The target is a universal stress protein from Actinoplanes.

Target sequence: MISSRVVLCGVDGSTTSLRAAMYAAGIARRERCRLVVAYVIAPGPFEWAVMGGGGLLAQLRAELSRTVEAEVRALVEDCPGTVTFVSRVGRPTDCLSAIADEVRADMVVVGVSRGWRRRCGVSVAAGLIRVGRWPVVVVP

Starting nanobody (VHH), numbered sequentially along the chain: EVQLVESGGGQVETGGSLRLSCQASGSLLNFLIMAWFRQRPGKEREFVATISGRLGRTTYGSSVKGRFTISRDNAKSTVYLQMNSLKPEDTAVYYCYAYSSDYDSWGQGTQVTVSS

Structure prediction before any mutation:
Amino acid sequence: MISSRVVLCGVDGSTTSLRAAMYAAGIARRERCRLVVAYVIAPGPFEWAVMGGGGLLAQLRAELSRTVEAEVRALVEDCPGTVTFVSRVGRPTDCLSAIADEVRADMVVVGVSRGWRRRCGVSVAAGLIRVGRWPVVVVP
Amino acid sequence: EVQLVESGGGQVETGGSLRLSCQASGSLLNFLIMAWFRQRPGKEREFVATISGRLGRTTYGSSVKGRFTISRDNAKSTVYLQMNSLKPEDTAVYYCYAYSSDYDSWGQGTQVTVSS
């Protein structure tokens, strides 16, 4: 029997975020929880690369969402509960907070920020901890 | 940032074939998606084909499915578009595109002209 508890994992398509999805799937398997994986698509830099109107941008975002979903499902194929995949465009902390409220998440799992974003001091994990409404698991 | 350089464009007769190449200055595995777009005369830009960087999954626009094939050679950091059974409506500037979670990159385009 799958419990009503929900693990939410945020991914951005990076290898680190996909490892976070694997870890979240492990938690969901052991705890018999639902797994929700949320791909948050940054609003830019798409404006310059998509040289068509808003329809092409929407198609590109759909292709990215399908690509990330396929990678996630390949990584978590043996999860016993329902795996729900959602995608949103926007800032990761805002989107993940909203999704966590929508699905009534019991915890939120994210990967650690690396490279340029870490050096700038902005972190999705730190943002979620500052909101303070869910346990946050940060996967290195 | 990764630079993308297209080659292989030119003129060809209806029914002919061309192969476009897009060489990246870095590893293709760093990209979530690589793609070919095109802009036909008087039309908006449109998807032609995509290939994912890690799993190699491919998708195609409905007007080219069955005639075009996207592929890659990771060792050469190159993405290809094999275009067969070309029609005059395939005349366009073709653009190589790559996206990672941090940035995107695109080439300057290569002209393909299909004569009647």

Every structure and outcome here comes from computational prediction, with no assay behind it.

## Candidate 1: I33K/Y97W

The binder's I33 (CDR1) rested on the target's helical E63 and L64, and its Y97 (CDR3) on target L60. The calculation strongly disfavored the pair. No reliable pose emerged, so it is unclear whether the charge or the larger ring mattered more. The starting design remained the baseline.

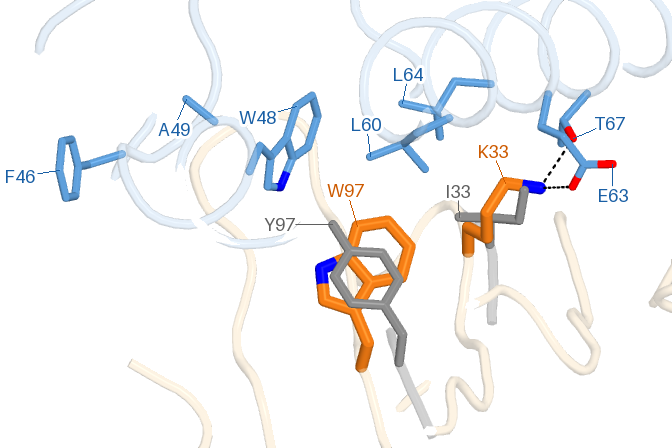
I33K/Y97W near target L60, E63 and L64, with old side chains gray, new ones orange and target residues blue. In every panel, a dashed line is a polar contact in that particular model; the discussion ignores those that don't recur across predictions.

## Candidate 2: L32I/I33L

In CDR1, L32 contacted target L64, T67 and V68, beside I33 on E63 and L64. The predicted effect was positive, and this became the baseline. I32 traded V68 for target G13, while L33 kept the same partners. Both positions stayed hydrophobic, so shifting the branch points probably improved the fit, though neither mutation was isolated.

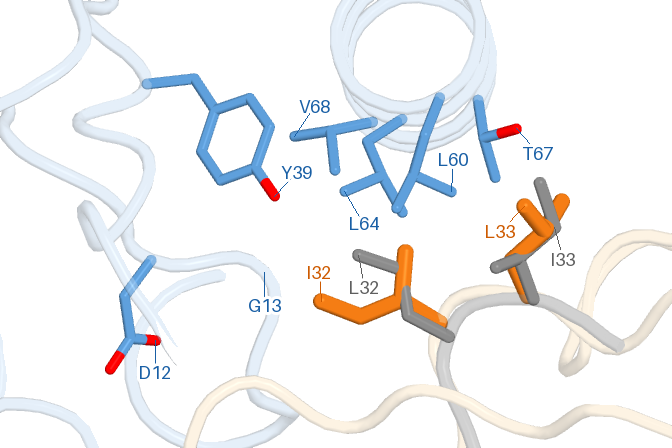
L32I/I33L with target G13, L64, T67 and V68.

## Candidate 3: L33R/R54L

L33 lay against target E63 and L64. R54 (CDR2) formed a salt bridge with target E71 and a hydrogen bond to the G13 backbone. The predicted effect was strongly negative, and the binder could not be placed reliably. Leucine can make neither polar bond, and arginine may suit the greasy L64 surface poorly.

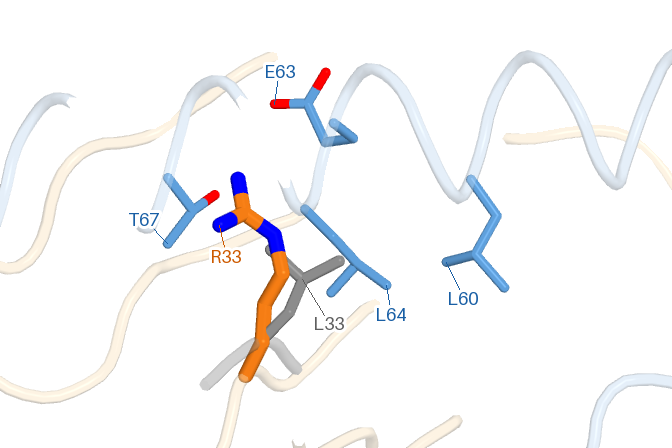
L33R, overlaid on the baseline pose, near target E63 and L64.

## Candidate 4: L33I/S101L

This returned isoleucine to position 33, over target E63 and L64, and enlarged S101 (CDR3), which touched target loop residue D12. It was heavily disfavored. I33 kept its partners and L101 added target S14, so lost contacts were not the explanation. Leucine may have been too bulky for that polar loop, and the reversion may have contributed.

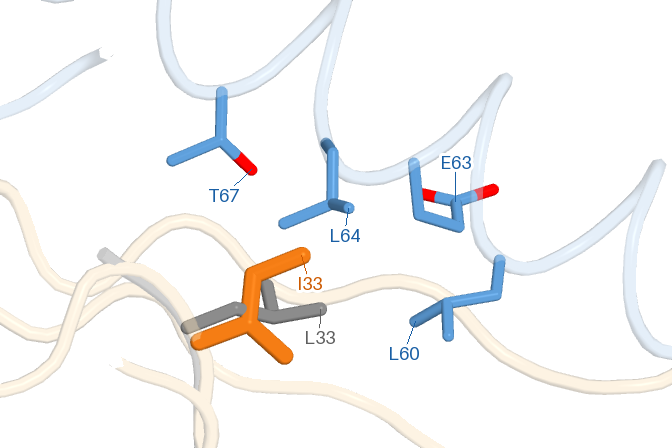
L33I beside target L60, E63, L64 and T67.

## Candidate 5: L55Y/R57Q

In CDR2, L55 sat on target A70 and E71, while R57 only grazed A70. The calculation disfavored the change. Y55 retained E71 alone, Q57 stayed peripheral, and framework F47 gained target E63. The ring may have fitted the helix surface less well than leucine, though removing the charge at 57 could also have mattered.

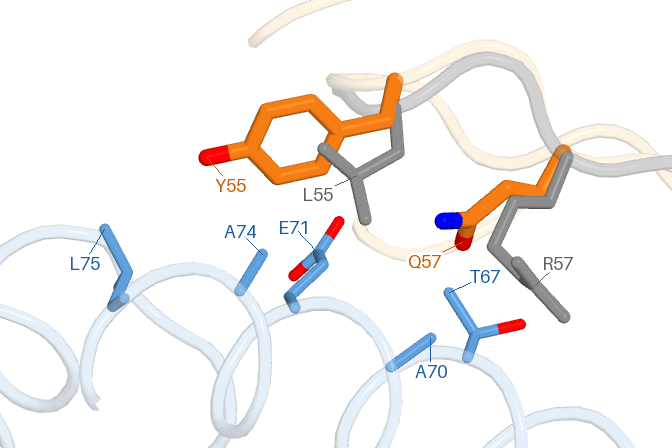
L55Y/R57Q near target A70 and E71.

## Candidate 6: S52F/D102M

Both original residues made only glancing contact: S52 (CDR2) with target T67, and D102 (CDR3) with target R114 and G115. The predicted effect was large and negative. F52 reached target E63, L64 and T67, M102 met W116, and binder Y99 gained P45. However, I32 lost T67, suggesting that the new ring crowded CDR1.

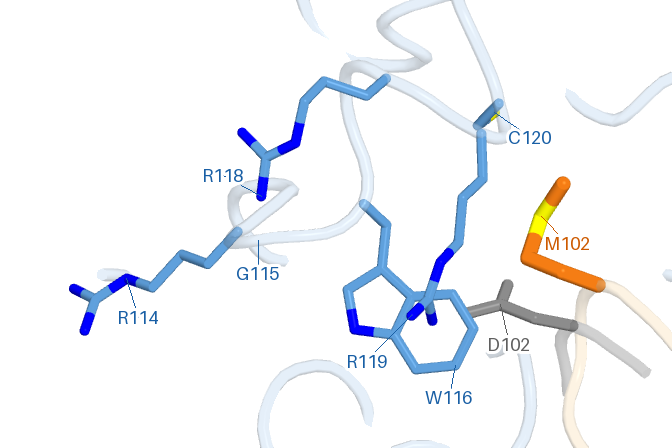
D102M beside target R114, G115 and W116.

## Candidate 7: R54K/Y97R

R54 linked target G13 and E71, and Y97 lay against target W48 and L60. The calculation came out strongly against this pair. In a shifted pose, K54 lost both polar bonds and L55 left target A70. R97 formed a salt bridge with target E47 and a hydrogen bond to the L56 backbone, apparently too little to compensate. Lysine keeps arginine's charge but lacks its broad hydrogen-bonding head.

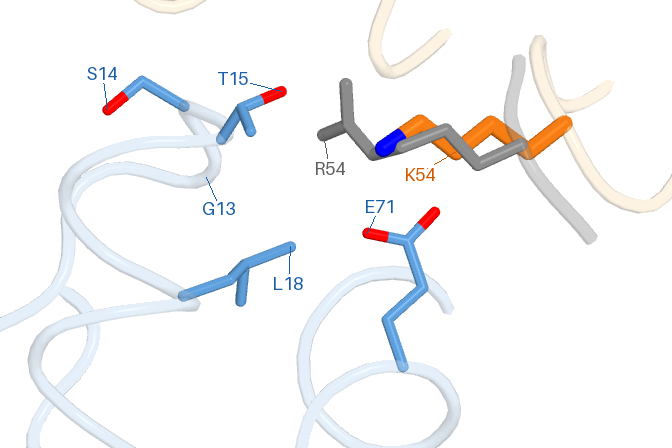
R54K near target G13, T15, L18 and E71.

## Candidate 8: L33G/Y97F

L33 covered target E63 and L64, while Y97 touched W48 and L60. The pair was sharply disfavored and yielded no dependable pose. Removing a whole hydrophobic side chain seems more disruptive than removing a hydroxyl, but the two effects were not separated.

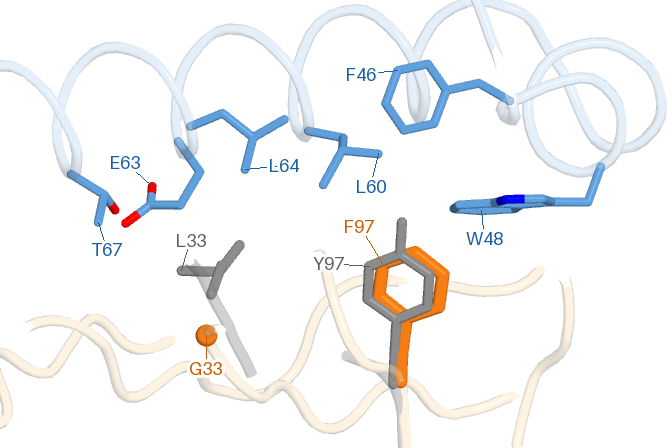
L33G/Y97F, overlaid on the baseline pose, near target W48, L60, E63 and L64.

## Candidate 9: R57L/D104Y

R57 brushed target A70, and D104 (CDR3) contacted target P45. The predicted effect was negative. L57 only skimmed target R66 and A70, Y104 moved to E47, and I32 lost T67. Two charges were given up, seemingly for little useful hydrophobic packing.

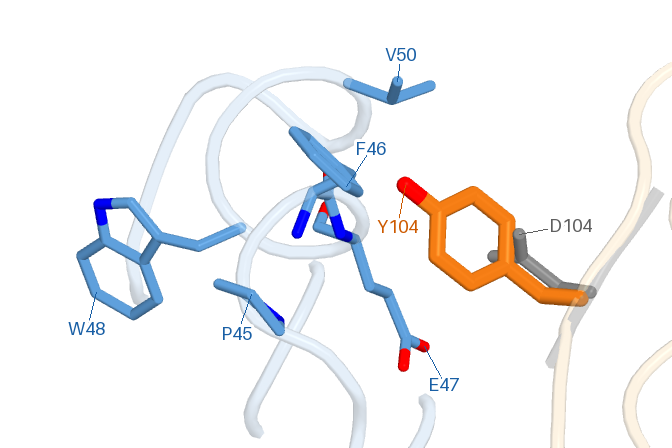
D104Y with target P45, F46 and E47.

## Candidate 10: Y99W/D102V

In CDR3, Y99 leaned on target F46 and L64, with D102 loosely beside R114 and G115. The calculation strongly disfavored these mutations. W99 kept only L64, and V102 had no persistent contact. The larger ring may have fitted poorly, and valine removed an acid near an arginine-rich target loop.

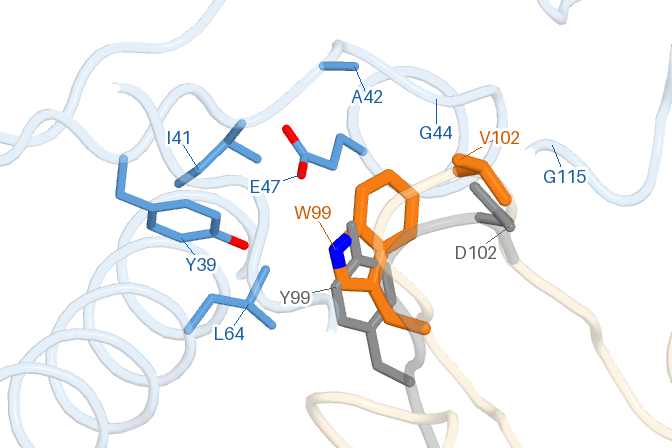
Y99W/D102V near target I41, L64 and G115.

## Candidate 11: S52I/S101V

S52 was in light contact with target T67, and S101 touched target D12. The predicted effect was strongly negative. I52 met target L60 and E63, and V101 stayed on D12, but the pose moved: I32 lost T67, framework F37 lost L56, and R54 lost its bond to G13. Branched side chains may have needed more room than these sites offered.

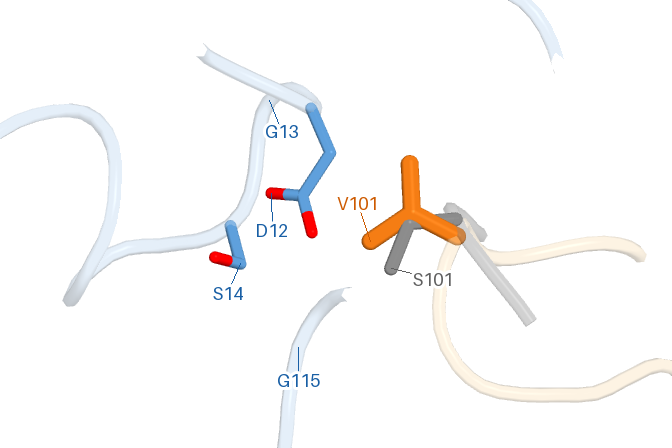
S101V beside target D12, G13 and S14.

## Candidate 12: L33V/R54H

This shortened L33, on target E63 and L64, and replaced R54, the link to G13 and E71. It was disfavored by a wide margin. The binder shifted, with V33 on target L64 and T67 and H54 hydrogen-bonded to T15. Framework residues gained contacts, but I32 lost L64 and T67, and L55 lost A70. Histidine, shorter and mostly neutral, probably could not preserve arginine's anchoring.

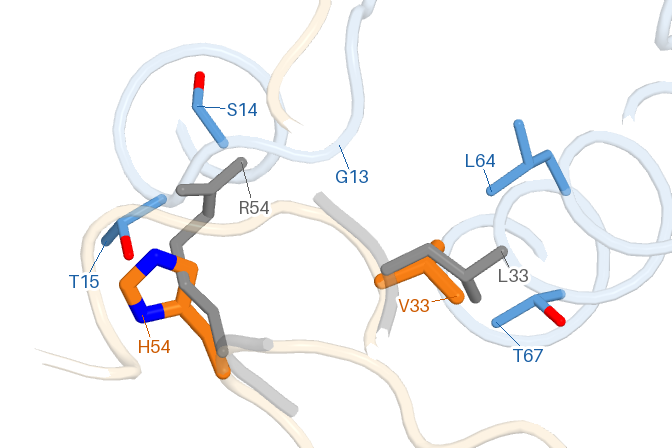
L33V/R54H near target T15, L64 and T67, with the baseline binder overlaid on the new pose.

## Candidate 13: M34I/S101A

M34 (CDR1) had no persistent target contact, and S101 touched target D12. The calculation favored the pair, which became the baseline. A101 contacted target D12 and S14 and made a backbone-to-backbone hydrogen bond with R117. Binder Y99 and D104 also engaged R117, the latter through a salt bridge, and framework W106 gained V50. Alanine may have let CDR3 settle closer to the target loops. I34 remained off the interface but could have helped indirectly.

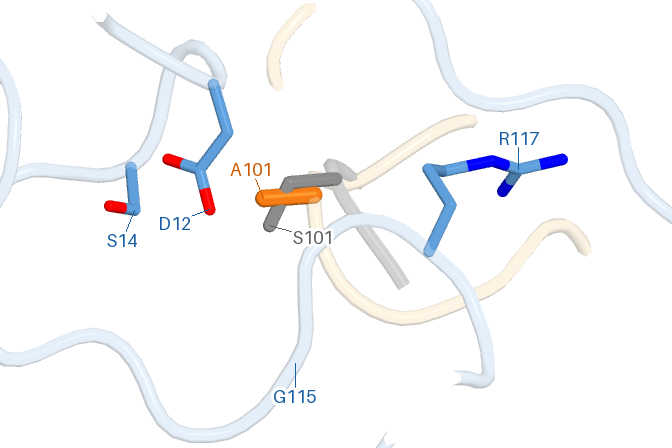
S101A with target D12, S14 and R117.

## Candidate 14: R54K/Y99H

R54 still bridged target G13 and E71, while Y99 touched L64 and hydrogen-bonded to R117. The predicted effect was negative. K54 contacted target L18 and E71 without either polar bond, and H99 kept only L64. Each substitution preserved part of the original chemistry but apparently lacked the necessary reach or geometry.

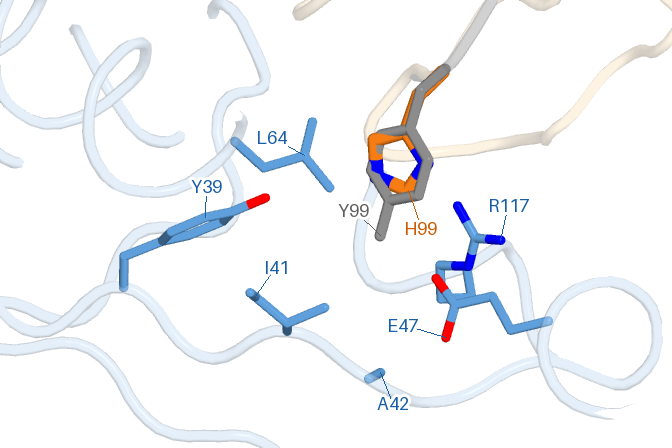
Y99H near target L64 and R117.

## Candidate 15: T50K/A101Y

T50 (CDR2) grazed target E63, and A101 nestled against D12 and S14 while bonding to the R117 backbone. The calculation heavily disfavored the combination. K50 gained a salt bridge with target E63 and a hydrogen bond to T67. Yet Y101 and D104 no longer bonded to R117, and F37 and F47 lost target M51 and L56, respectively. Bulk at 101 probably disturbed CDR3, perhaps masking any benefit from lysine.

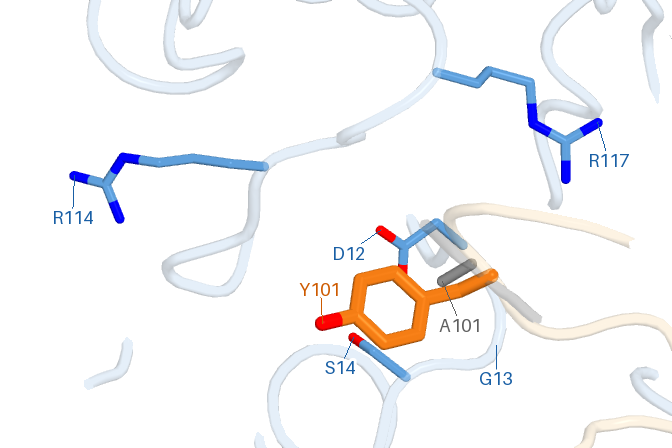
A101Y beside target D12, S14 and R117.

## Candidate 16: I32S/Y103E

I32 contacted target G13, L64 and T67, and Y103 (CDR3) made a backbone hydrogen bond to target R117. A large negative effect was predicted. S32 only brushed its neighbors, and E103 found no lasting partner despite the nearby arginines. R54, F37 and F47 also lost packing. Serine was likely too small and polar to fill the space between loop and helix.

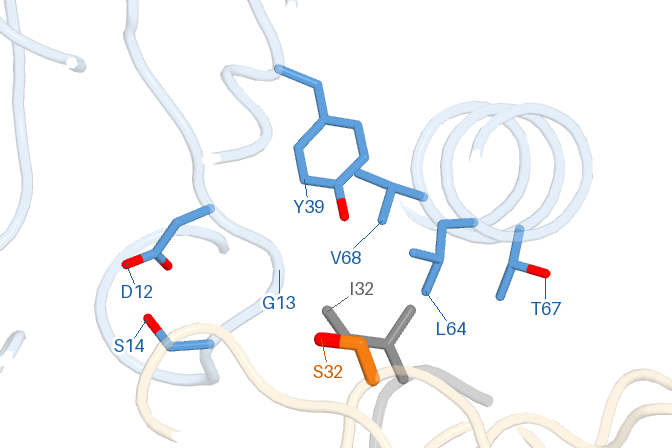
I32S with target G13, L64 and T67.

## Candidate 17: R54Q/Y99F

R54 held target G13 and E71, and Y99 touched L64 and hydrogen-bonded to R117. The pair was strongly disfavored. Q54 made a backbone hydrogen bond to E71 but lost the salt bridge and G13, while F99 exchanged R117 for target F46. L55, F37 and F47 lost contacts too. The missing charge and hydroxyl plausibly loosened two separate anchors.

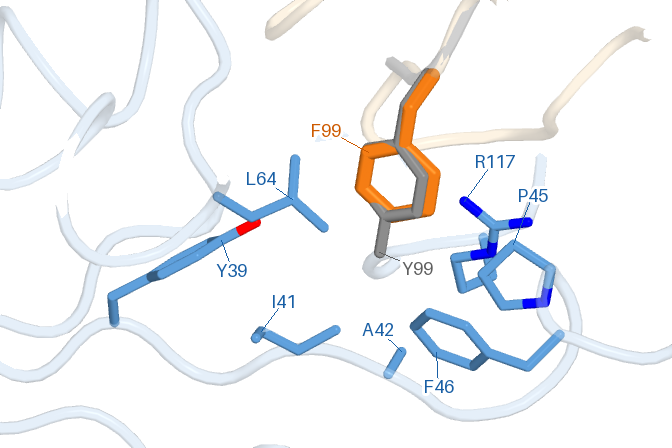
Y99F near target F46, L64 and R117.

## Candidate 18: T50H/R57W

T50 lightly touched target E63. In this baseline, R57 formed a salt bridge with E63, despite lying near the like-charged target R66. The predicted effect was strongly negative. H50 packed against E63 and W57 against R66 and A70, while binder T59 gained a hydrogen bond to E63 and F47 lost L56. The added packing apparently did not replace the salt bridge.

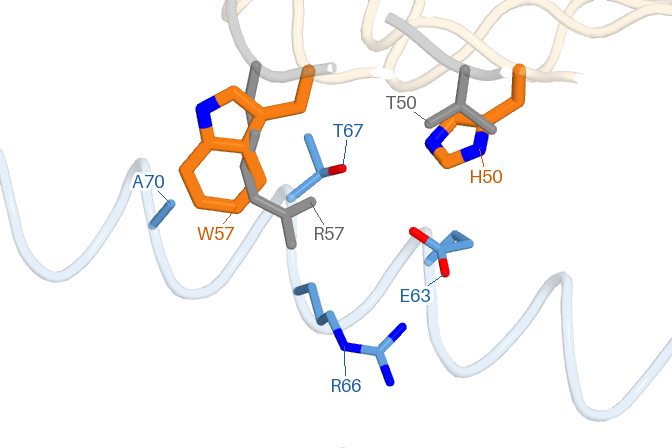
T50H/R57W with target E63, R66 and A70.

## What the predictions favor

Candidate 13 was the best design, carrying L32I/I33L/M34I/S101A. The calculation strongly favored it over the start and modelled its interface with confidence.

Final sequence: EVQLVESGGGQVETGGSLRLSCQASGSLLNFILIAWFRQRPGKEREFVATISGRLGRTTYGSSVKGRFTISRDNAKSTVYLQMNSLKPEDTAVYYCYAYSADYDSWGQGTQVTVSS

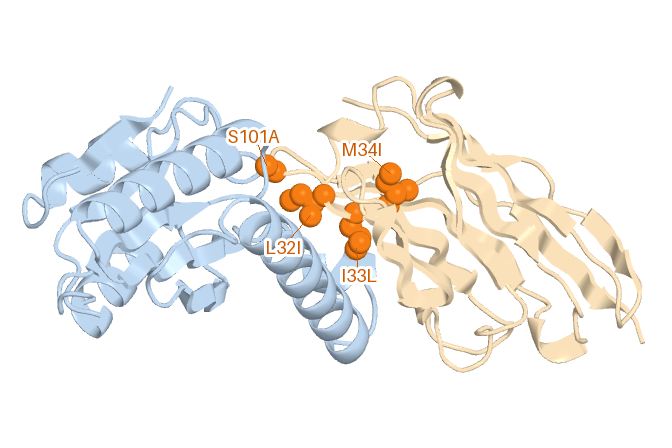
The final complex, with the target pale blue, the binder pale orange and the mutated side chains as orange spheres.

Because mutations came in pairs, the preferences at single positions are inferences. The predictions favored medium aliphatic side chains against the target helix: binder I32 and L33 around L64, and L55 on A70. Aromatic F37, F47, Y97 and W106 covered the hydrophobic patch of target V50, M51, L56 and L60.

Two polar anchors flanked this core. One was binder R54, joining target G13 and E71; every candidate that replaced it was disfavored. The other was target R117, held by the CDR3 backbone, Y99 and D104, with a small alanine at binder position 101. Binder R57 added a salt bridge to target E63.

The calculations argued against bulk at binder positions 50, 52 and 101, shrinking 32 or 33, charge at 33, replacing the tyrosines at 97 and 99, and making 102 or 104 hydrophobic. New contacts generally did not pay when existing anchors were lost.